A tryptophan on a strand, set among loops rich in acidic residues, marks this site on the target, a bacterial Rieske domain-containing protein.

Target sequence: MLTCPQHGWSEFRLENTSRYSLSYLDDIAFEWLEQAIHGLENLYPFCVKGNLEPDRFLCVVSHWHCHIIIENDDRCPLDKDEIIHEFSDTNMLDFCRYLYEDISKNINEWASFVSYNNENTEVKFQELTNLLEKLRLLIISKEEYFGKGRGFT

Starting minibinder, 85 residues: SKKAKEFKKLEKKFDKLAKEIEKEIKAVAKKKPGPQGIKLVLIFLSRLAHHKEQMKKAGGKPKRAKRVVNSAERVLADVKKAKAQ

In silico complex, binder last:
């Protein structure tokens, strides 16, 4: 879903979707983990944000699908025909599993992703570890709820 | 054409970005960059390359950001020199 960060970029892709290059202008590991934790804890759709430079990336993660929205301005798109919509059958639980796995694999690279805002990598590493553990426990606790959906367990 | 309109829009955004990046590279140089400064310069070069590639995909010839690239390469060389000491 998210590749290892390189020079301020990570590539985002869900199965059978386009690829999107997400810039370091958003600290996506921390922001996405916080949104995922809140959404999964409450069983409520959440939204994750990224920056494509110059366009805004949004992904609305609902129970049974994801909705990717690309807007040509990070404030106020002026032309609705420039808004791109893409859908994936990836459910909320699987999105959270992918997020957990991809951040865990490259935790050091993610902890230093936004170098211009925070130079305390050891503190960010510990914070990221704590968020990952919280998400992991939520994934386990919510598995039965999603097991009755589209046949995913 | 639609491609020409898209290229001109991207070119405008590139010009603004290149000016902002040049200011940031100069700030890095003034603070005597360590490993963090090298990382920032590499990120800025990667951003310029990304925006040039978007302009290419729009069907035109992207602008050269020679002044900004030369400034970035000079900072990288100076930092590499300092680390070799």
């Amino acid at each position: 879903m998210l590749t290892c960060p390189q020079h301020g970029w990570s590539e985002f892709r869900l199965e059978n979707t386009s690829r999107y290059s997400l810039s370091y202008l958003d600290d996506i590991a921390f922001e996405w983990l916080e949104q995922a934790i809140h959404g999964l804890e409450n069983l409520y759709p959440f939204c994750v944000k990224g920056n494509l430079e110059p366009d805004r990336f949004l992904c609305v993660v609902s129970h049974w699908h994801c909705h990717i929205i690309i807007e040509n301005d990070d404030r106020c798109p002026l032309d609705k025909d420039e808004i791109i919509h893409e859908f994936s059958d990836t459910n909320m639980l699987d999105f959270c599993r992918y997020l957990y796995e991809d951040i865990s694999k490259n935790i050091n690279e993610w902890a230093s992703f936004v170098s211009y805002n925070n130079e305390n990598t050891e503190v960010k590493f510990q914070e990221l570890t704590n968020l990952l553990e919280k998400l992991r426990l939520l994934i386990i606790s919510k598995e039965e709820y999603f097991g009755k959906g589209r046949g995913f367990t | 054409s639609k491609k020409a309109k898209e290229f001109k829009k991207l070119e405008k955004k590139f010009d603004k970005l290149a000016k902002e990046i040049e200011k940031e590279i100069k700030a890095v140089a003034k603070k005597k960059p360590g490993p963090q400064g090298i990382k920032l310069v590499l990120i800025f070069l990667s951003r310029l390359a990304h925006h040039k590639e978007q302009m290419k995909k729009a069907g035109g010839k992207p602008k050269r950001a020679k002044r900004v690239v030369n400034s970035a390469e000079r900072v990288l060389a100076d930092v590499k020199k300092a680390k070799a000491q």

Every structure here was computed, and every verdict on binding is a prediction from a modelled interface, not a measurement.

The binder initially leaned on its second helix. Its Leu40 lay against target Tyr116, Leu42 and Ile43 met target His7, and Ser46 hydrogen-bonded to that tryptophan, Trp9. Further along, its Arg47, His50 and His51 gathered around target Glu53. All substitutions were made in the binder.

## Positions 9, 44 and 47

In the predictions, changing lysine 9 to serine, phenylalanine 44 to tryptophan and arginine 47 to asparagine appeared to compromise binding. No reliable complex emerged. Arg47 had rested on target Tyr24 and paired with target Glu53, while the other two only grazed the surface. Short, neutral asparagine cannot replace that salt bridge, making it the likeliest culprit, though it was not tested alone.

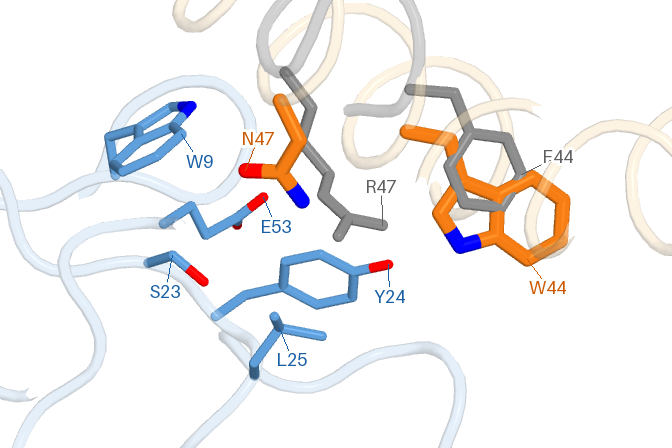
Arginine 47 to asparagine and phenylalanine 44 to tryptophan, overlaid on the earlier pose near target Tyr24 and Glu53, with old side chains gray, new ones orange and target residues blue. In every panel, a dashed line is a polar contact in that particular model; the text counts only contacts that most of the models share.

## Positions 9, 42 and 53

With lysine 9 to arginine, leucine 42 to tyrosine and glutamate 53 to alanine, predicted binding went up. On helix 1, Arg9 formed a salt bridge to target Asp55 and lay against Asn72, while binder Lys13 gained target Asp73. Tyr42 kept the contact with target His7, and the binder's position 53 had no steady partner before or after. All three were carried forward, their contributions unresolved.

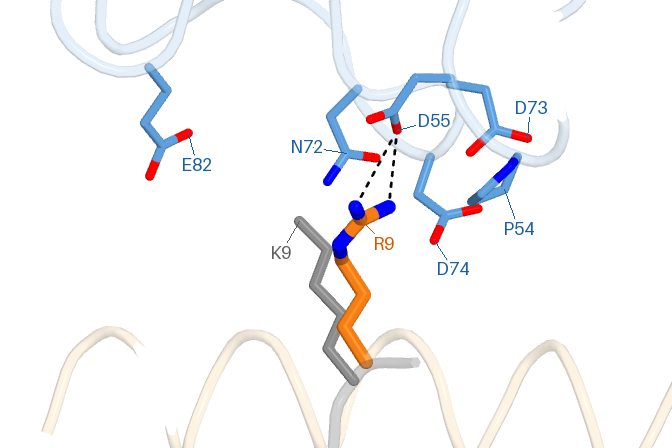
Lysine 9 to arginine, with target Asp55, Asn72 and Asp73.

## Position 51

Next came histidine 51 to glutamate, and modelled binding worsened sharply. The histidine had hydrogen-bonded to target Glu53 and packed against it. Glutamate would set one negative charge beside another, which probably explains why no convincing pose remained.

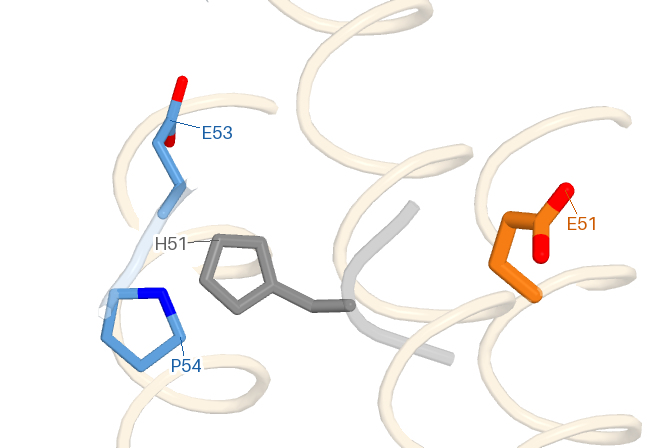
Histidine 51 to glutamate, overlaid on the earlier pose beside target Glu53 and Pro54.

## Position 17

The leucine 17 to tyrosine variant was predicted to be a far worse binder than the running best. This helix 1 leucine only brushed target Glu53, so its contacts do not explain why the variant could not be placed reliably. The larger ring may have disturbed the binder's own packing.

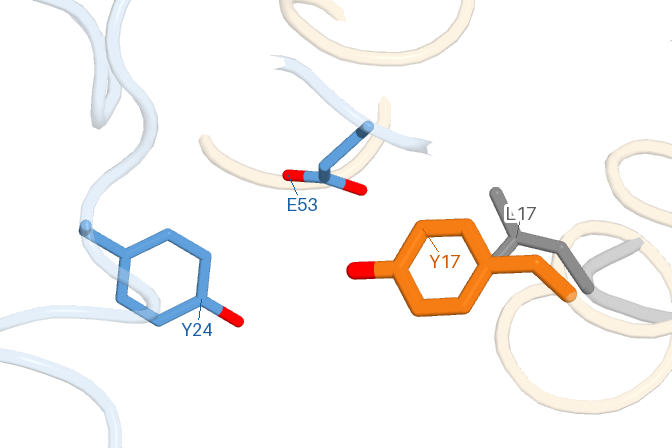
Leucine 17 to tyrosine, overlaid on the earlier pose near target Tyr24 and Glu53.

## Position 39

Lysine 39 to phenylalanine left the binder on par with the running best in predicted binding. The lysine, on helix 2, had skimmed target Ser112, whereas the phenylalanine met target Gln35, Cys47 and Lys49 in a different pose. The new arrangement brought no advantage and was not kept.

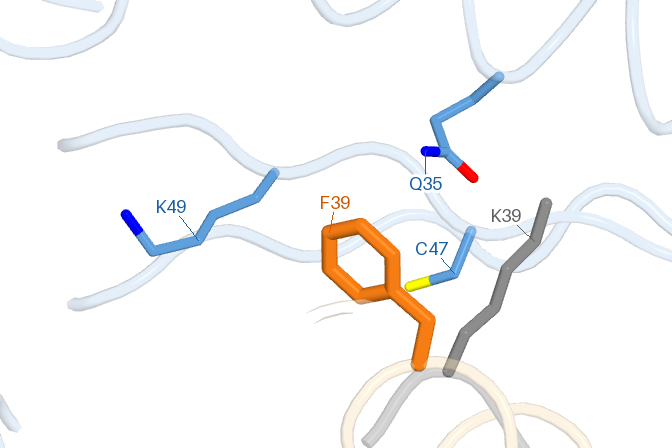
Lysine 39 to phenylalanine, with the old binder overlaid on the new pose near target Gln35, Cys47 and Lys49.

## Positions 36, 44 and 46

Here glutamine 36 to leucine, phenylalanine 44 to leucine and serine 46 to leucine raised predicted binding. Their direct contacts were modest: Leu36 grazed target Asn118, Leu44 had no steady partner, and Leu46 rested on target His7.

The pose shifted, however. Helix 1 gave up contacts with target Pro54 and Asp55, while Arg47 gained a hydrogen bond to target Tyr24 and Lys63, on helix 3, paired with target Asp79. This became the running best.

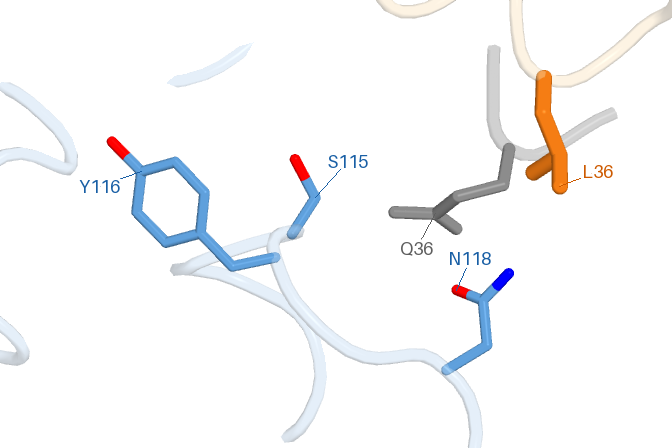
Glutamine 36 to leucine, with target Ser115, Tyr116 and Asn118.

## Positions 63, 67 and 68

As modelled, lysine 63 to arginine, arginine 67 to methionine and valine 68 to phenylalanine appeared to weaken binding. Arg63 reached target Glu82 as well as Asp79, and Phe68 settled on target Pro54. But Met67 lacked the arginine's hydrogen bond to target Asn72, and binder Gln54 left target Pro54. Those losses may have outweighed the gains.

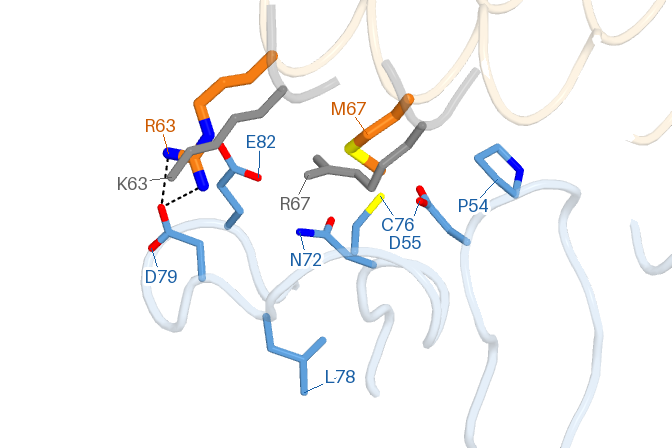
Arginine 67 to methionine and lysine 63 to arginine, with target Asn72, Cys76, Asp79 and Glu82.

## Positions 42, 68 and 71

With tyrosine 42 to asparagine, valine 68 to tyrosine and serine 71 to lysine, expected binding went down steeply, and no trustworthy pose was found. Asparagine removed the ring lying on target His7, while the other substitutions put large side chains near target Pro54. Lost packing, crowding or both could have been responsible.

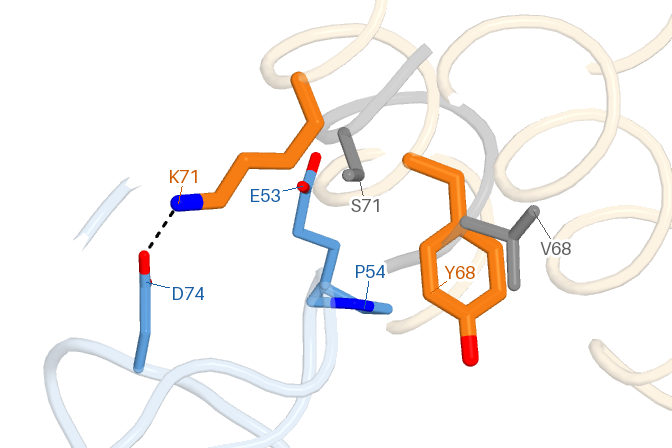
Serine 71 to lysine and valine 68 to tyrosine, with target Glu53, Pro54 and Asp74.

## Position 70

For asparagine 70 to glutamine, the prediction was that binding held. The asparagine, on helix 3, had only glanced off target Arg75, and the longer amide found no lasting partner, as suits a peripheral position. The running best was unchanged.

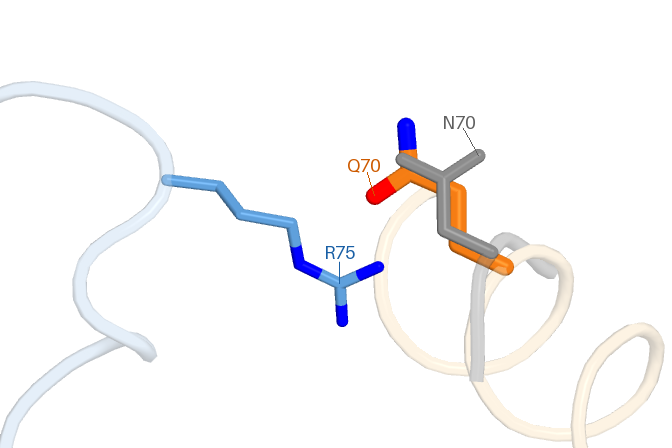
Asparagine 70 to glutamine, with target Arg75.

## Position 36

The leucine 36 to lysine variant was computed to bind far worse than the running best and had no dependable pose. The leucine's light contact with target Asn118 hardly accounts for so large an effect. Possibly this end of helix 2 needed a nonpolar side chain to seat itself.

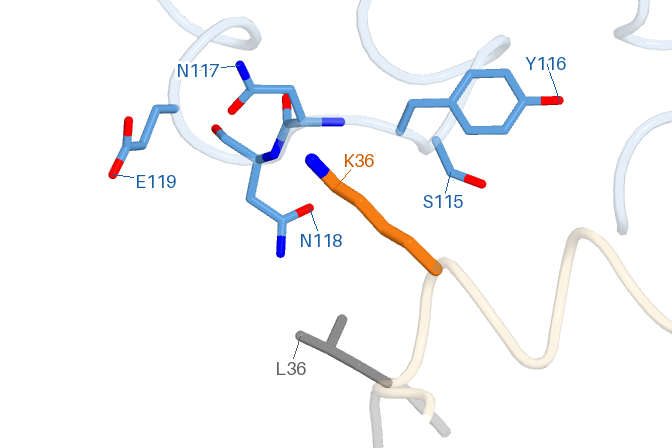
Leucine 36 to lysine, overlaid on the earlier pose near target Tyr116, Asn117 and Asn118.

## Position 46

Returning leucine 46 to serine made the binder far superior to the running best in predicted binding. Packing on target His7 gave way to a hydrogen bond with target Trp9. Binder Ile43 also gained target Gly8, Lys39 hydrogen-bonded to target Ser112, and Arg74 paired with target Asp74, although binder Gln54 left target Pro54.

The small hydroxyl probably let helix 2 settle closer, which suggests that the earlier trio of leucines had succeeded despite Leu46. Serine was carried forward.

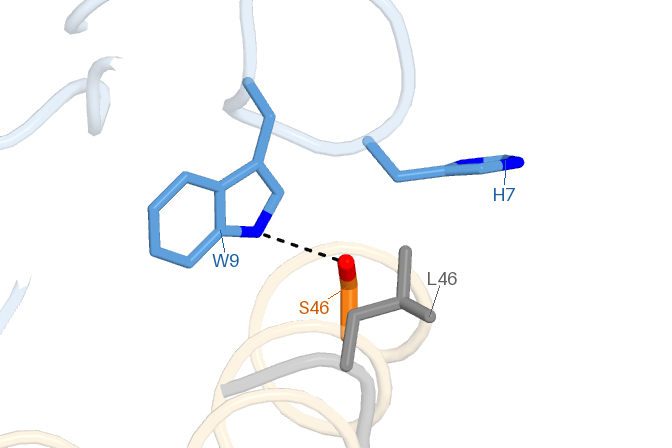
Leucine 46 to serine, with target His7 and Trp9.

## Positions 40, 51 and 67

By the calculation, leucine 40 to alanine, histidine 51 to asparagine and arginine 67 to isoleucine appeared to compromise binding severely. Ala40 still met target Tyr116, but Asn51 scarcely reached target Glu53. Ile67 lay against target Pro54, Asn72 and Cys76 at the cost of a salt bridge to Glu82. Links to target Ser112 and Asp74 also went, and the new packing apparently could not compensate.

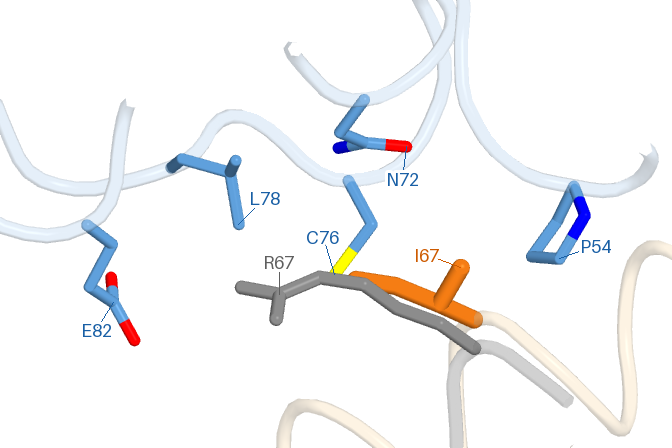
Arginine 67 to isoleucine, with target Pro54, Asn72, Cys76 and Glu82.

## Positions 39, 47 and 67

With lysine 39 to threonine, arginine 47 to methionine and arginine 67 to tyrosine, predicted binding fell a long way. The basic side chains had supplied hydrogen bonds to target Ser112, Ser115 and Tyr24, and salt bridges to target Glu53 and Glu82. Their replacements lay in another pose, against target Cys47, Tyr44, Pro45 and Phe152, suggesting that those polar links had helped locate the binder.

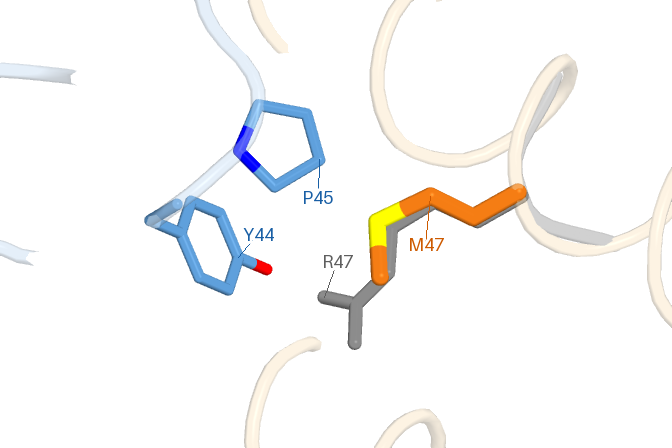
Arginine 47 to methionine, with the old binder overlaid on the new pose near target Tyr44 and Pro45.

## Positions 40, 42 and 71

Here leucine 40 to glutamine, tyrosine 42 to leucine and serine 71 to alanine greatly lowered modelled binding. Gln40 and Leu42 still touched target Tyr116 and His7, respectively, but Ala71 lost target Pro54. The pose shifted, engaging helix 1 while helix 3 lost salt bridges to target Asp55 and Asp79. No single substitution can be blamed.

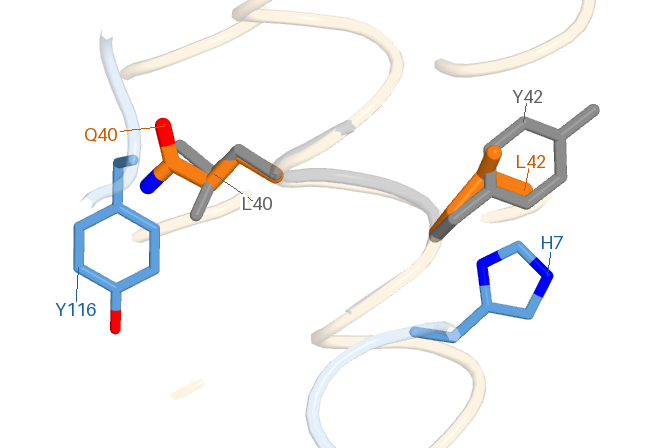
Leucine 40 to glutamine and tyrosine 42 to leucine, with target His7 and Tyr116.

## Positions 36, 63 and 64

For leucine 36 to glutamate, lysine 63 to threonine and arginine 64 to leucine, the prediction was that binding worsened. Leu36 had by now spanned target Tyr116, Asn117 and Asn118, whereas glutamate kept only Asn117. Thr63 and Leu64 forfeited salt bridges to target Asp79 and Asp55, though binder Arg67 picked up the latter. Each substitution made the binder less positive, plausibly a drawback at this acidic site.

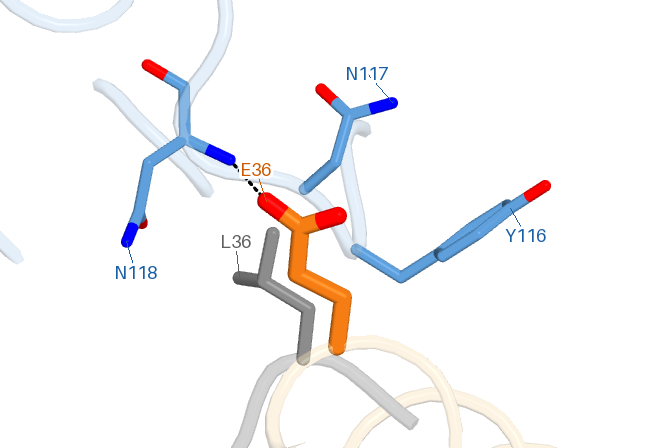
Leucine 36 to glutamate, with target Tyr116, Asn117 and Asn118.

## Position 32

The lysine 32 to histidine variant was predicted to be about as good a binder as the running best. Neither side chain made steady contact with the target from this binder loop, and the lysine stayed.

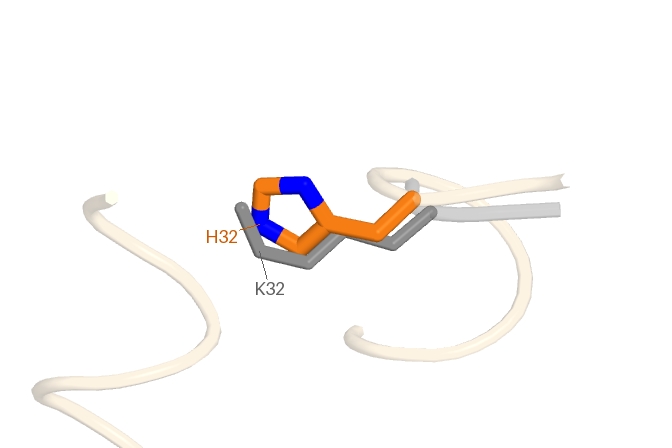
Lysine 32 to histidine, with no target residue near enough to draw.

## Positions 39, 50 and 64

Lysine 39 to glutamine, histidine 50 to isoleucine and arginine 64 to valine made the binder far inferior in the predictions, with no credible pose. His50 had lain against target Trp9 while hydrogen-bonding to the target backbone at Leu52 and Glu53, which an isoleucine side chain cannot do. Valine likewise could not pair with target Asp55, and Lys39's hydrogen bonds were at risk, so the damage may have been shared.

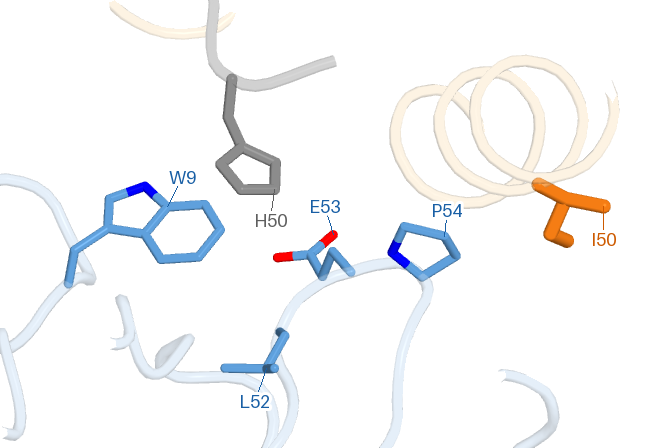
Histidine 50 to isoleucine, overlaid on the earlier pose near target Trp9, Leu52 and Glu53.

## Position 36 again

Here leucine 36 to glutamine, the starting residue, lowered predicted binding greatly. Glutamine touched the same target residues, Tyr116, Asn117 and Asn118, yet the pose shifted: helix 1 regained contacts while binder Lys63 and Arg64 lost their salt bridges. Taken with the lysine and glutamate variants, this suggests that a hydrophobic side chain here favored the orientation that engaged helix 3.

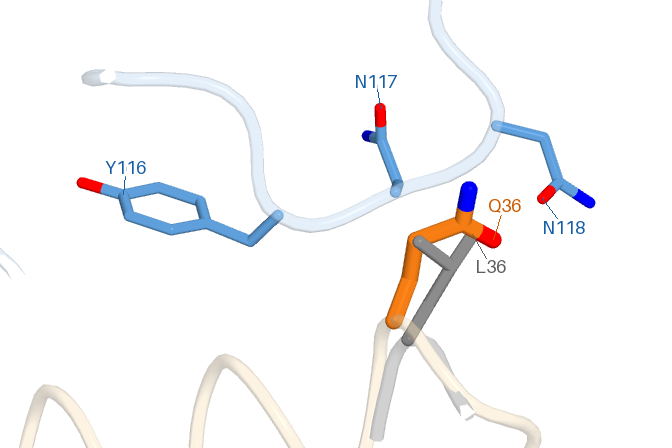
Leucine 36 to glutamine, with target Tyr116, Asn117 and Asn118.

## Positions 47, 67 and 85

As computed, arginine 47 to glutamate, arginine 67 to phenylalanine and glutamine 85 to isoleucine appeared to damage binding badly, leaving the pose uncertain. Glu47 would face target Glu53 with a like charge, and Phe67 could not form the salt bridge to target Glu82. The binder's terminal Gln85 had merely brushed target Tyr116 and probably mattered less.

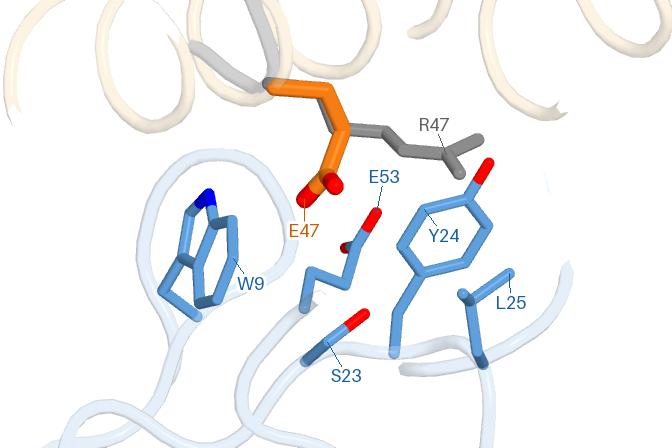
Arginine 47 to glutamate, overlaid on the earlier pose near target Tyr24, Leu25 and Glu53.

## The overall best and what the target wants

The best design was the variant that restored Ser46: SKKAKEFKRLEKKFDKLAKEIEKEIKAVAKKKPGPLGIKLVYILLSRLAHHKAQMKKAGGKPKRAKRVVNSAERVLADVKKAKAQ

It differed from the start by Arg9, Leu36, Tyr42, Leu44 and Ala53, and was predicted to bind far better, through a confidently modelled interface.

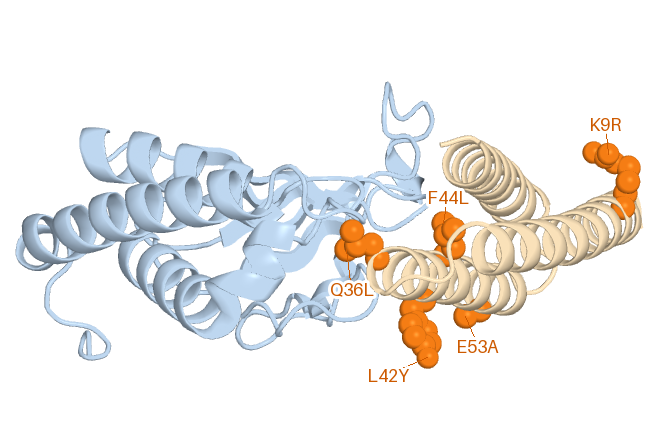
The whole final complex, with the target pale blue, the binder pale orange and side chains that differ from the start as orange spheres.

The predictions favored an interface carried by helix 2. Single substitutions gave the clearest preferences: hydrophobic leucine at 36 against the target's Tyr116 loop, small hydrogen-bonding serine at 46 beside target Trp9, and histidine over glutamate at 51. Contacts and combined substitutions also supported Lys39 by target Ser112, Leu40 on target Tyr116, Tyr42 and Ile43 on target His7, Arg47 between target Tyr24 and Glu53, and His50 on the target backbone.

On helix 3, they favored basic side chains at 63, 64, 67 and 74, facing target Asp79, Asp55, Glu82 and Asp74, respectively, with small Ser71 against target Pro54. They disfavored acids near target Glu53, polar or charged residues at 36, added bulk at 17 or 46, and trading the interface's salt bridges and hydrogen bonds for hydrophobic contact.